Where an antibody meets uL23: reading one design run edit by edit

The target is uL23, a protein of the large ribosomal subunit; the sequence used here may be only one domain of it. Whether a change helps, hurts or leaves binding alone is judged by computer, and the structures are computed too, so nothing below is a measurement.

Target, uL23: MSSHRVILSPRSKERALYMLDDNKLEFYVSRISTKADIRKAVQELFQVEALKVNTRITKEGKLAIVRLTPDHSAEDLSNRLGIL

The binder is an antibody Fv, a heavy-chain and a light-chain variable domain. Residues are numbered sequentially along each chain, not by an antibody scheme.

Starting design, heavy chain then light chain: VH: QVQLVQSGAEVKKPGSSVKVSCKASGGTFRNLAISWVRQAPGQGLEWMGRILPIYGITNYAQKFQGRVTITADESTSTAYMELSSLRSEDTAVYYCASRNPSVGNDFNTFGIWGQGTMVTVSS VL: DIQMTQSPSSLSASVGDRVTITCRASQGISKYLAWYQQKPGKAPKLLIYDASTLQTGVPSRFSGSGSGTDFTFTISSLQPEDIATYYCQQYRYIPVTFGGGTKVEIK

Computed backbone of the complex, before any changes:
Amino acid sequence: MSSHRVILSPRSKERALYMLDDNKLEFYVSRISTKADIRKAVQELFQVEALKVNTRITKEGKLAIVRLTPDHSAEDLSNRLGIL
Amino acid sequence: QVQLVQSGAEVKKPGSSVKVSCKASGGTFRNLAISWVRQAPGQGLEWMGRILPIYGITNYAQKFQGRVTITADESTSTAYMELSSLRSEDTAVYYCASRNPSVGNDFNTFGIWGQGTMVTVSS
Amino acid sequence: DIQMTQSPSSLSASVGDRVTITCRASQGISKYLAWYQQKPGKAPKLLIYDASTLQTGVPSRFSGSGSGTDFTFTISSLQPEDIATYYCQQYRYIPVTFGGGTKVEIK
Repeated sequence: MSSHRVILSPRSKERALYMLDDNKLEFYVSRISTKADIRKAVQELFQVEALKVNTRITKEGKLAIVRLTPDHSAEDLSNRLGIL
Repeated sequence: QVQLVQSGAEVKKPGSSVKVSCKASGGTFRNLAISWVRQAPGQGLEWMGRILPIYGITNYAQKFQGRVTITADESTSTAYMELSSLRSEDTAVYYCASRNPSVGNDFNTFGIWGQGTMVTVSS
Repeated sequence: DIQMTQSPSSLSASVGDRVTITCRASQGISKYLAWYQQKPGKAPKLLIYDASTLQTGVPSRFSGSGSGTDFTFTISSLQPEDIATYYCQQYRYIPVTFGGGTKVEIK
């Protein structure tokens, strides 16, 4: 699955702020995507390294929680993306 | 690879609006970040704002807040910049610019530039 | 907003000279700094990103260094085709901001 079809949208701005302290970002992802697909997509799209990917199914869709490696900052990435 | 092609030059009267288009080809549009950068004659570069098509998020420089609207149409791979209430000091070349996704540039670096669109504002 | 103070505003040098341009950010921007070259009538061209990483296809005579607030761009041996205006740009924070530019001319 190509990386541009895996990541659909960020979670709300307020929710994203709660995850930054844990070096995490949250995205709604394609329902058929695997953790490996999500890791690859995040790393290619945002030029970061992912330490861990968790997923869960919600009423609103499949949600991915991506923890970045210590060499990357979720807060810095959010600043560069303009979502803070 | 990715190319950005802009609409043609425009001559406008003060108080009017201009809408410049920027069509992307050779890549995946939603993976781009399309920024608009202007340059008045003999002057430096000035970032106006940006759209992230993947998130539909726009950000504007404070100087242009309230006068600039940046939009994107994923179906045509085209971004638009509309600047309203034009003044003579808005006379400039307007560039669209994006990261080069083939080499992994950050969203806010400009590895790919459109050819520029001259907008002249005169009475 | 991050202010980028670029110096000098212009310089003249001979072919073969080492040319140095500096850029100072009003607050820390880590390594999120790029350098651009612009020739008259043309769009800017990205030369360096992440303060020191050469963009693909850029000659090795161009280099960059620095982190935090103070950054340096160097042309190790100025060539005639390097006549241009050079800009730094920070991209750690939105809005992104450019330095005022440095016009490089041949003596």

Now look at the site. Target helices supply E44, L45 and F46, then D76, L77, N79, R80 and L81. Strands add L8, S9, P10 and F27, and loops add R5, I7, Q47, G82 and I83. So greasy side chains lie among charged ones, with R5 and R80 positive, E44 and D76 negative. Each mutant below is compared with the running best, which at first is the starting design.

Q: Would three heavy-chain edits together, T to A at position 28, N to S at position 59 and N to Y at position 108, make the binder better?

A: Probably not; it looks worse, and the running best stays. In the running best, heavy-chain N59 hydrogen-bonds to the backbone of target G82, and N108 does the same with target R80, while T28 only grazes H4. The mutant's modelled placement is too uncertain to read new contacts. Losing two polar partners may be the cost, since tyrosine is much bulkier than asparagine and serine is shorter, but three edits at once cannot be told apart.

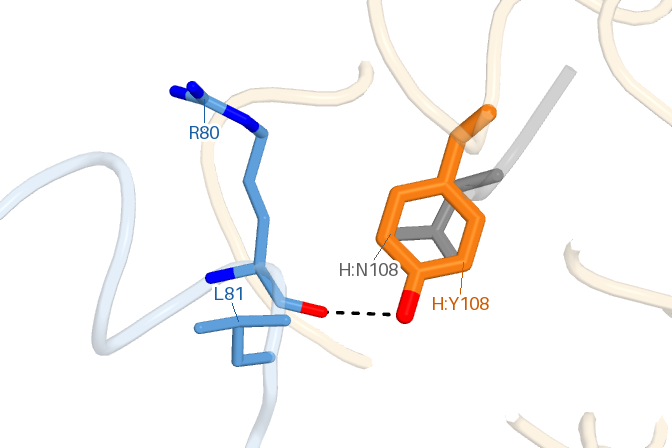
Close-up of heavy-chain N to Y at position 108, with the old side chain gray, the new one orange, and target residues R80 and L81 blue. The close-ups each come from a single predicted structure, whose polar contacts are dashed; the text counts only contacts that most of the models share.

Q: How would you describe the impact on binding of heavy-chain G to R at position 104 with light-chain I to Y at position 94?

A: Negative, most likely, so neither edit is kept. Both residues sit in third loops and touch the target lightly: heavy-chain G104 near Q47, light-chain I94 near N79, R80 and G82. Again the mutant's pose is unclear. Both replacements are much larger, and one possible reading is that these close spots lack room for them. Which edit does the harm is not settled.

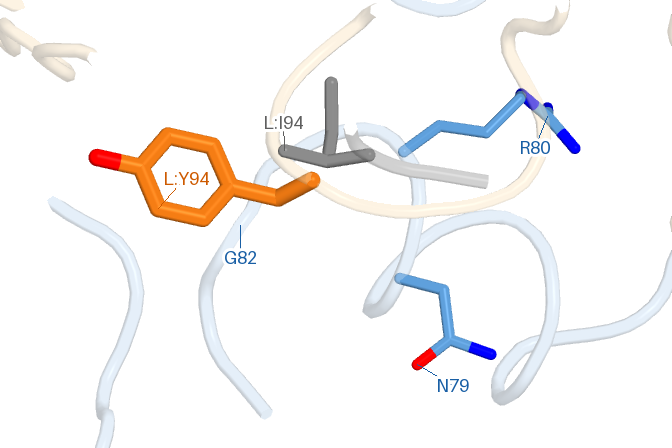
Close-up of light-chain I to Y at position 94, with target residues N79, R80 and G82.

Q: Is the mutant with heavy-chain N to M at position 59 and D to F at position 106 worth pursuing for binding?

A: No, it is predicted to bind far worse, and the running best is unchanged. Heavy-chain N59 holds the backbone of target G82, and D106, in the third loop, forms a salt bridge with target R80. Neither methionine nor phenylalanine can replace those polar interactions, and phenylalanine has no charge to offer an arginine. That probably explains much of the drop, though the two edits share the blame and the mutant's own contacts are not reliably modelled.

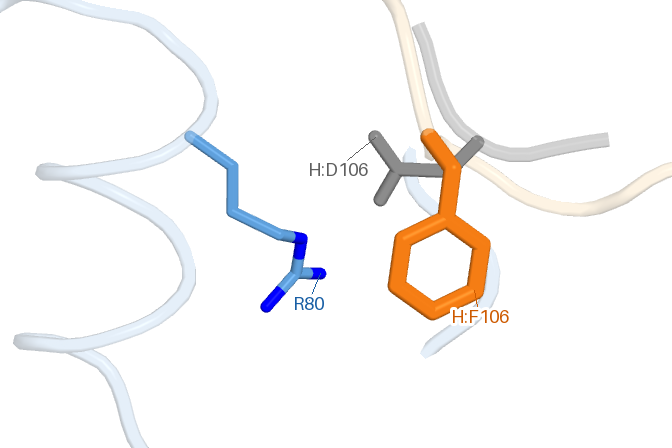
Close-up of heavy-chain D to F at position 106, the variant laid onto the earlier design's pose, with target residue R80.

Q: Is light-chain Y to H at position 91 an upgrade over the running best for binding?

A: No, it's a sideways move by prediction, and it isn't carried forward. Light-chain Y91 makes only slight contact with target R80, and H91 makes the same slight contact. A side chain that contributes little can probably be exchanged at little cost.

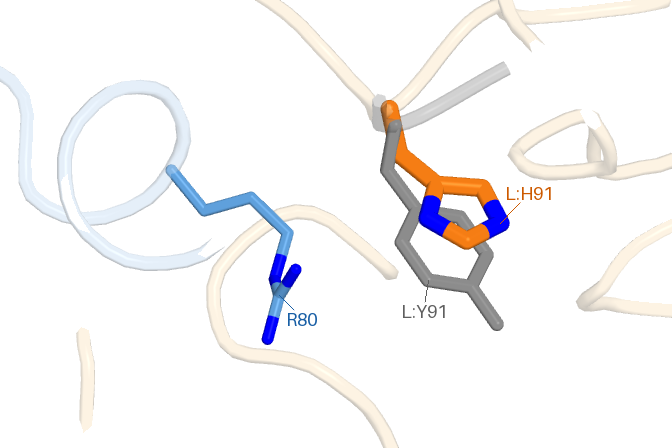
Close-up of light-chain Y to H at position 91, with target residue R80.

Q: Quick sanity check on heavy-chain Y to F at position 55: gain, loss, or wash?

A: Gain, by prediction, and F55 joins the running best. In the second heavy-chain loop, Y55 lies against target S9, P10 and F46. F55 keeps those three and adds I7, L8 and F27. The edit removes only a hydroxyl, and the surroundings are mostly greasy, so a likely reason is that a purely nonpolar ring suits them better. This edit stands alone, so the gain is its own.

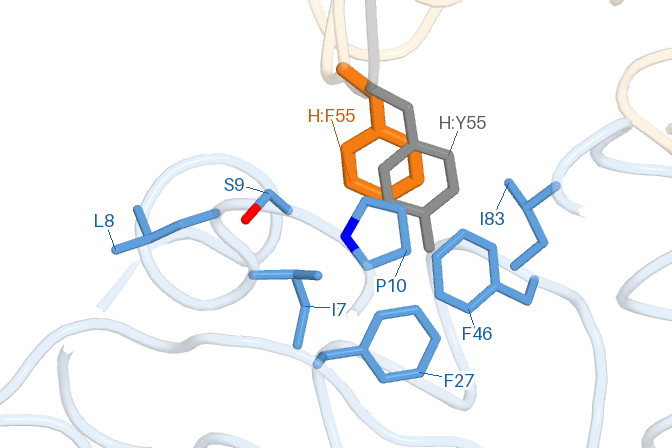
Close-up of heavy-chain Y to F at position 55, with target residues I7, L8, S9, P10, F27, F46 and I83.

Q: Would heavy-chain R to K at position 50 plus light-chain Y to D at position 32 make the binder better?

A: Probably not; it looks worse, and both edits are dropped. Heavy-chain K50 still hydrogen-bonds to the backbones of target R80 and L81, just as R50 does. The light chain changes more: Y32 covers D76 and R80 and hydrogen-bonds to R80, while D32 merely grazes R80. The smaller aspartate probably gives up useful contact, although the pair is judged only as a pair.

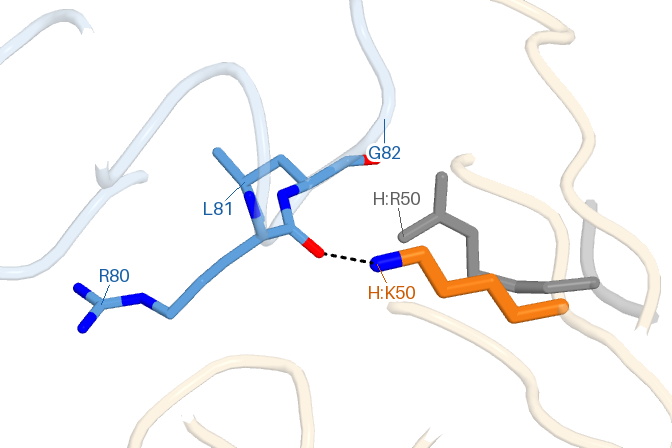
Close-up of heavy-chain R to K at position 50, with target residues R80, L81 and G82.

Q: How would you describe the impact of heavy-chain F to D at position 55 on binding?

A: Strongly negative, most likely, so F55 stays. This is the residue lying against target I7, L8, S9, P10, F27 and F46. Aspartate is small and charged, a poor match for so greasy a setting, and the model gives it no dependable placement. As a single edit, it points squarely at this position.

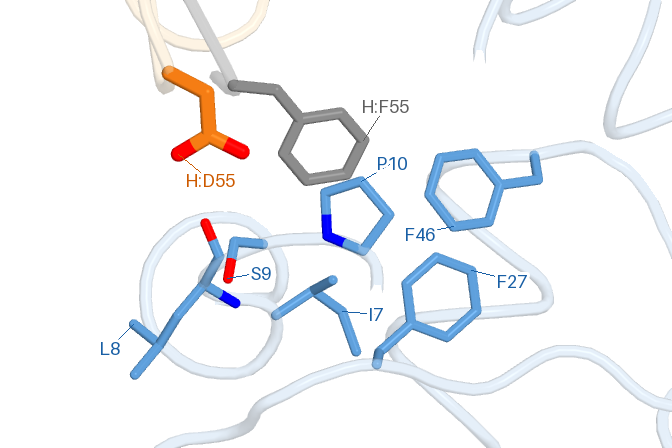
Close-up of heavy-chain F to D at position 55, the variant laid onto the earlier design's pose, with target residues I7, L8, S9, P10, F27 and F46.

Q: Is the light-chain Y to K mutant at position 93 worth pursuing for binding?

A: Not for binding; it's predicted to be unchanged, and Y93 remains. In the third light-chain loop, Y93 rests against target N79, and K93 makes only a fainter contact there. In this background, that loss of contact seems to matter little.

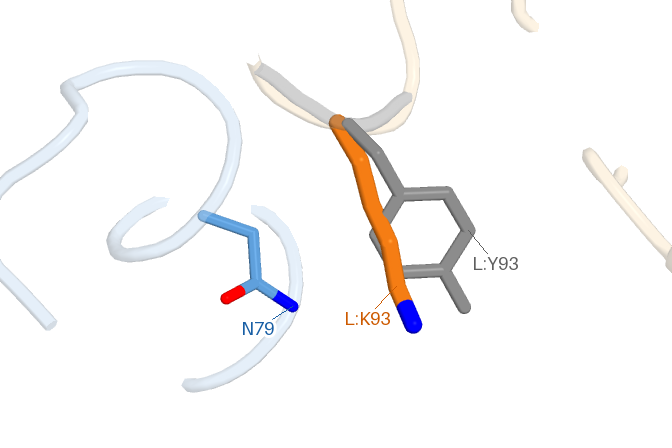
Close-up of light-chain Y to K at position 93, with target residue N79.

Q: Is heavy-chain R to K at position 50 together with D to E at position 106 an upgrade over the running best for binding?

A: No, it's predicted to be a sideways move, and neither edit is kept. Heavy-chain K50 keeps its hydrogen bond to the backbone of target L81 but loses the one to R80. E106 keeps the salt bridge with R80's side chain. Both edits preserve charge, which probably explains why so little changes, though small opposing effects could also cancel.

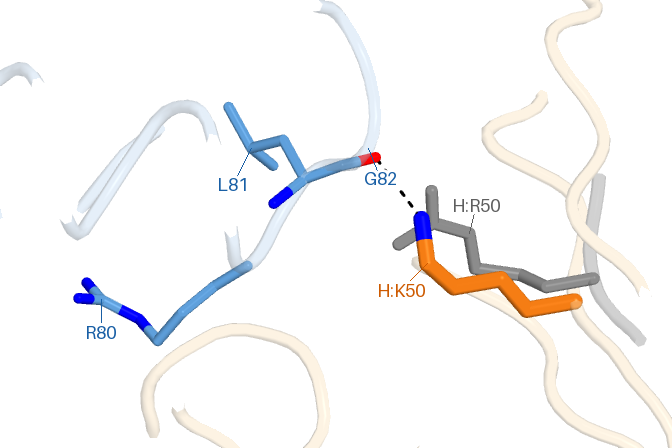
Close-up of heavy-chain R to K at position 50, with target residues R80, L81 and G82.

Q: Quick sanity check on heavy-chain T to R at position 28 and L to N at position 52, with light-chain Y to G at position 32: gain, loss, or wash?

A: Loss, and a large one by prediction; the running best holds. Three contacts are at stake: heavy-chain T28 against target H4, heavy-chain L52 against L81, and light-chain Y32 against D76 and R80. Glycine has no side chain to cover anything, and asparagine is a polar stand-in for a greasy leucine. Those are plausible costs, but the mutant's pose is unclear and the three effects are not separated.

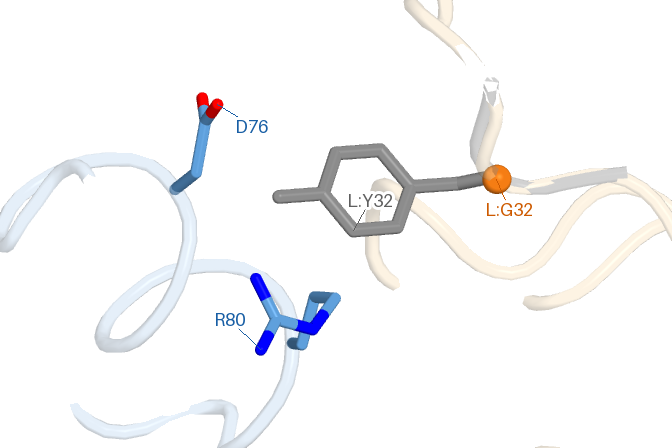
Close-up of light-chain Y to G at position 32, the variant laid onto the earlier design's pose, with target residues D76 and R80.

Q: Would heavy-chain P to L at position 53 and N to A at position 105 make the binder better?

A: Probably, yes, and both edits enter the running best. Yet the contacts do not say why. Neither original residue steadily touches the target; L53 doesn't either, and A105 only skims Q47. Elsewhere, heavy-chain F107 gains contact with R80, while R99 loses a hydrogen bond to the backbone of L45. The gain belongs to the pair, and its cause stays open.

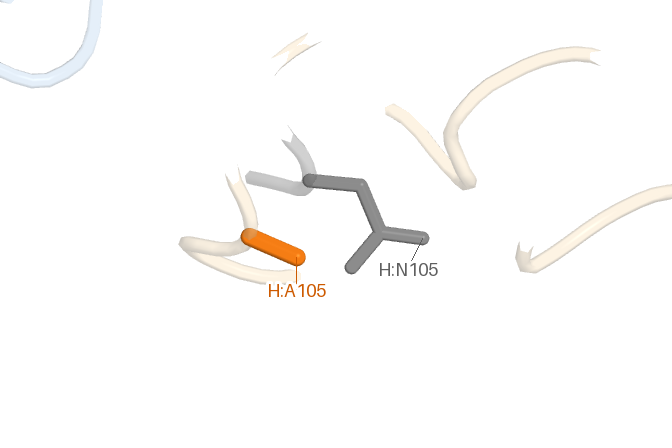
Close-up of heavy-chain N to A at position 105, where no target residue is close enough to be drawn.

Q: How would you describe the impact of heavy-chain R to S at position 99 on binding?

A: Negligible, most likely, so R99 stays. At this stage R99 has only loose contact with target E44 and Q47, and S99 has none that lasts. With so little to lose, a neutral result is unsurprising.

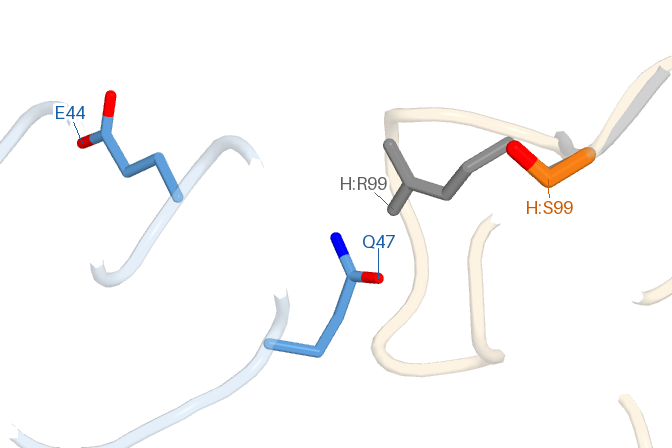
Close-up of heavy-chain R to S at position 99, with target residues E44 and Q47.

Q: Is the mutant with heavy-chain I to L at position 57 and light-chain R to K at position 92 worth pursuing for binding?

A: Yes, it's predicted to bind better, and both edits are carried forward. Light-chain K92 keeps the salt bridge that R92 makes with target D76, as its positive charge would suggest. Heavy-chain L57 still has only light contact, now with L81 and I83. Other contacts shift both ways: light-chain Y32 gains a hydrogen bond to D76, while heavy-chain N59 loses its bond to the backbone of G82. These changes don't clearly explain the gain, nor which edit brings it.

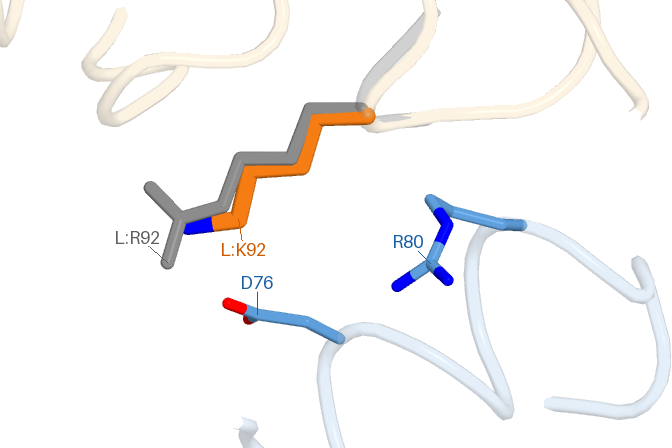
Close-up of light-chain R to K at position 92, with target residues D76 and R80.

Q: Is light-chain Y to K at position 93, now on this newer background, an upgrade over the running best for binding?

A: No, it's a downgrade by prediction, so Y93 stays. The same edit looked neutral earlier. K93 still lies against target N79, so the local contact offers no explanation. Further off, heavy-chain R99 and F107 lose their contacts with Q47, while N59 regains the backbone of G82. The lesson is that an edit's value can depend on its background.

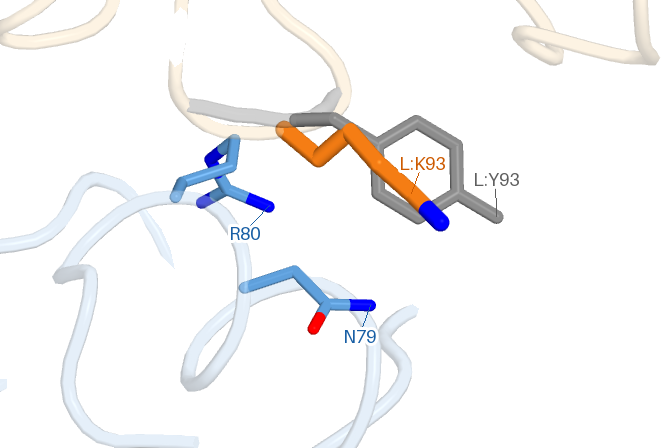
Close-up of light-chain Y to K at position 93, with target residues N79 and R80.

Q: Quick sanity check on heavy-chain I to V at position 54 and V to S at position 103, with light-chain Y to K at position 93: gain, loss, or wash?

A: Gain, by prediction, and all three edits join the running best. Heavy-chain V54 stays against target L45, adds F46, and its own backbone hydrogen-bonds to R5. S103, like V103, has no steady contact, and light-chain K93 remains on N79. Since K93 alone looks harmful on this same background, the two heavy-chain edits probably supply the improvement, though they are not separated from each other.

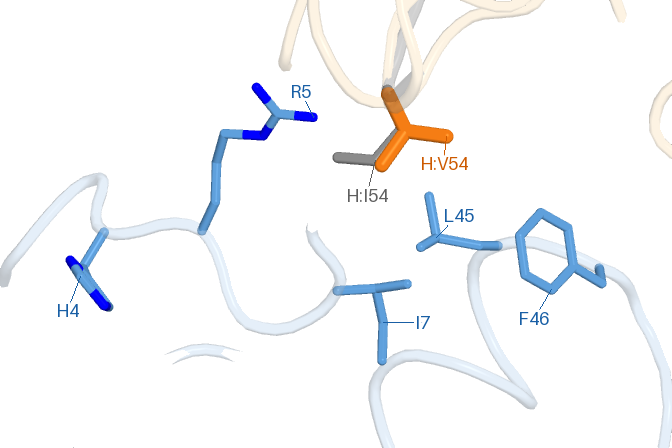
Close-up of heavy-chain I to V at position 54, with target residues H4, R5, I7, L45 and F46.

Q: Would heavy-chain R to E at position 99 and G to V at position 104 make the binder better?

A: Probably not; it looks worse, and neither edit is kept. Heavy-chain R99 now lies against target Q47 and hydrogen-bonds to it; E99 has no lasting contact. V104, like G104, just brushes Q47. Losing R99's contacts may matter, and a negative side chain near target E44 is a doubtful choice, but the valine could share the blame.

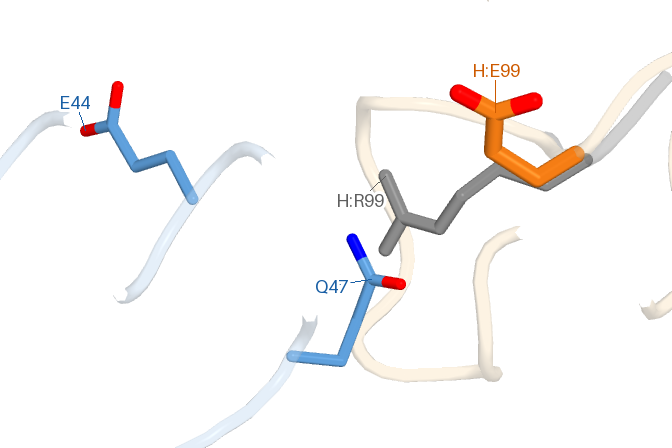
Close-up of heavy-chain R to E at position 99, with target residues E44 and Q47.

Q: How would you describe the impact on binding of three heavy-chain edits, L to A at position 52, N to S at position 59 and A to V at position 105?

A: Strongly negative, most likely; the running best stays. L52 and A105 have only light contact, with target L81 and Q47, and N59 hydrogen-bonds to the backbone of G82. All three contacts vanish. Alanine and serine are both smaller than what they replace, so lost reach is a fair guess, but the share of each edit is unknown.

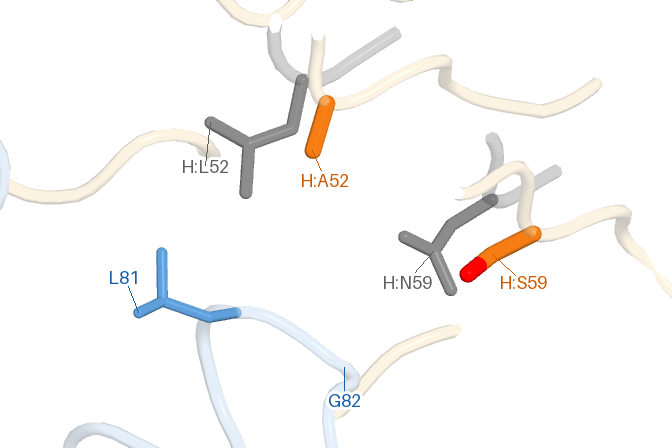
Close-up of heavy-chain N to S at position 59 and L to A at position 52, with target residues L81 and G82.

Q: Is the mutant with heavy-chain R to L at position 50 and F to L at position 107 worth pursuing for binding?

A: No, it's predicted to bind far worse, and both edits are rejected. R50 hydrogen-bonds to the backbones of target R80 and L81; L50, with no polar group on its side chain, has no steady contact. F107 lies against F46, L77, R80 and L81, whereas L107 keeps only L81. Losing both a polar anchor and an aromatic ring probably hurts, in proportions the pair can't reveal.

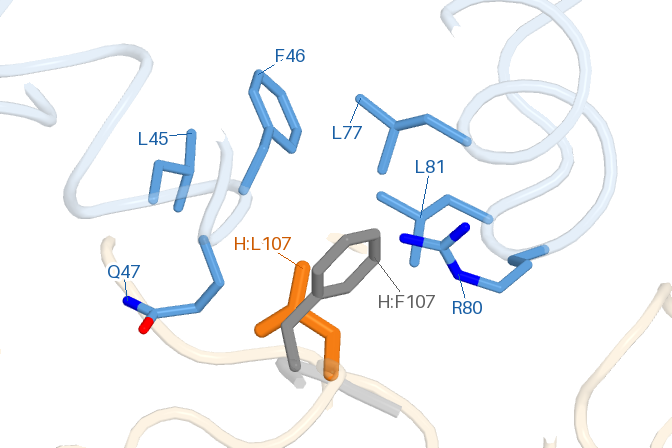
Close-up of heavy-chain F to L at position 107, with target residues L45, F46, Q47, L77, R80 and L81.

The overall best is therefore the mutant that brought in V54 and S103 on the heavy chain and K93 on the light chain. Relative to the start it also carries heavy-chain L53, F55, L57 and A105, and light-chain K92. It is predicted to bind far better than the starting design.

Final design, heavy chain then light chain: VH: QVQLVQSGAEVKKPGSSVKVSCKASGGTFRNLAISWVRQAPGQGLEWMGRILLVFGLTNYAQKFQGRVTITADESTSTAYMELSSLRSEDTAVYYCASRNPSSGADFNTFGIWGQGTMVTVSS VL: DIQMTQSPSSLSASVGDRVTITCRASQGISKYLAWYQQKPGKAPKLLIYDASTLQTGVPSRFSGSGSGTDFTFTISSLQPEDIATYYCQQYKKIPVTFGGGTKVEIK

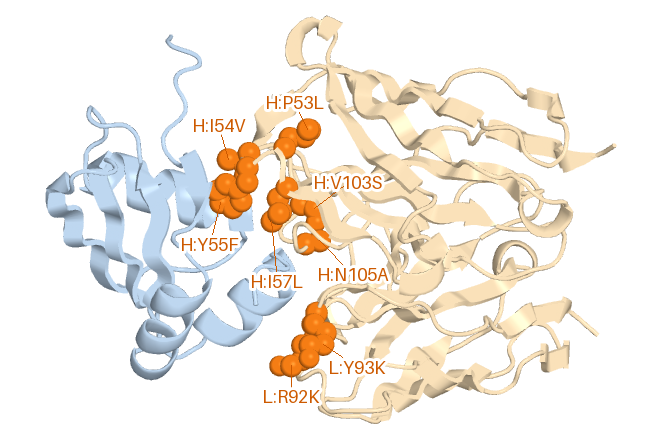
The whole final complex, target pale blue and binder pale orange, with the side chains that differ from the start as orange spheres.

So what does this target want from a binder? The predictions speak most clearly at heavy-chain position 55: a nonpolar aromatic ring against I7, L8, P10, F27 and F46, with tyrosine second to phenylalanine and aspartate a poor choice. Nearby, they favor a small branched greasy residue at 54, and leucine at 52 over asparagine or alanine, though those edits came in groups.

Around target R80, the predictions favor a negative side chain at heavy-chain 106, where aspartate and glutamate both keep the salt bridge, and a positive one at 50, where lysine can probably stand in for arginine but leucine looks unsuitable. They also favor phenylalanine at 107, and asparagine at 59 and 108 to hold target backbone. On the light chain, tyrosine at 32 looks better than aspartate or glycine, and a positive charge at 92 suits target D76. Most of these come from combined edits, so treat them as leanings.

What should a designer avoid? Charge in the greasy pocket, loss of the polar anchors, and probably bulk at heavy-chain 104, where both larger residues came in losing pairs. At heavy-chain 99, serine is tolerated but glutamate is suspect. And light-chain 93 deserves a retest whenever its surroundings change: lysine there looks neutral, harmful, or part of a winning set, depending on the company it keeps.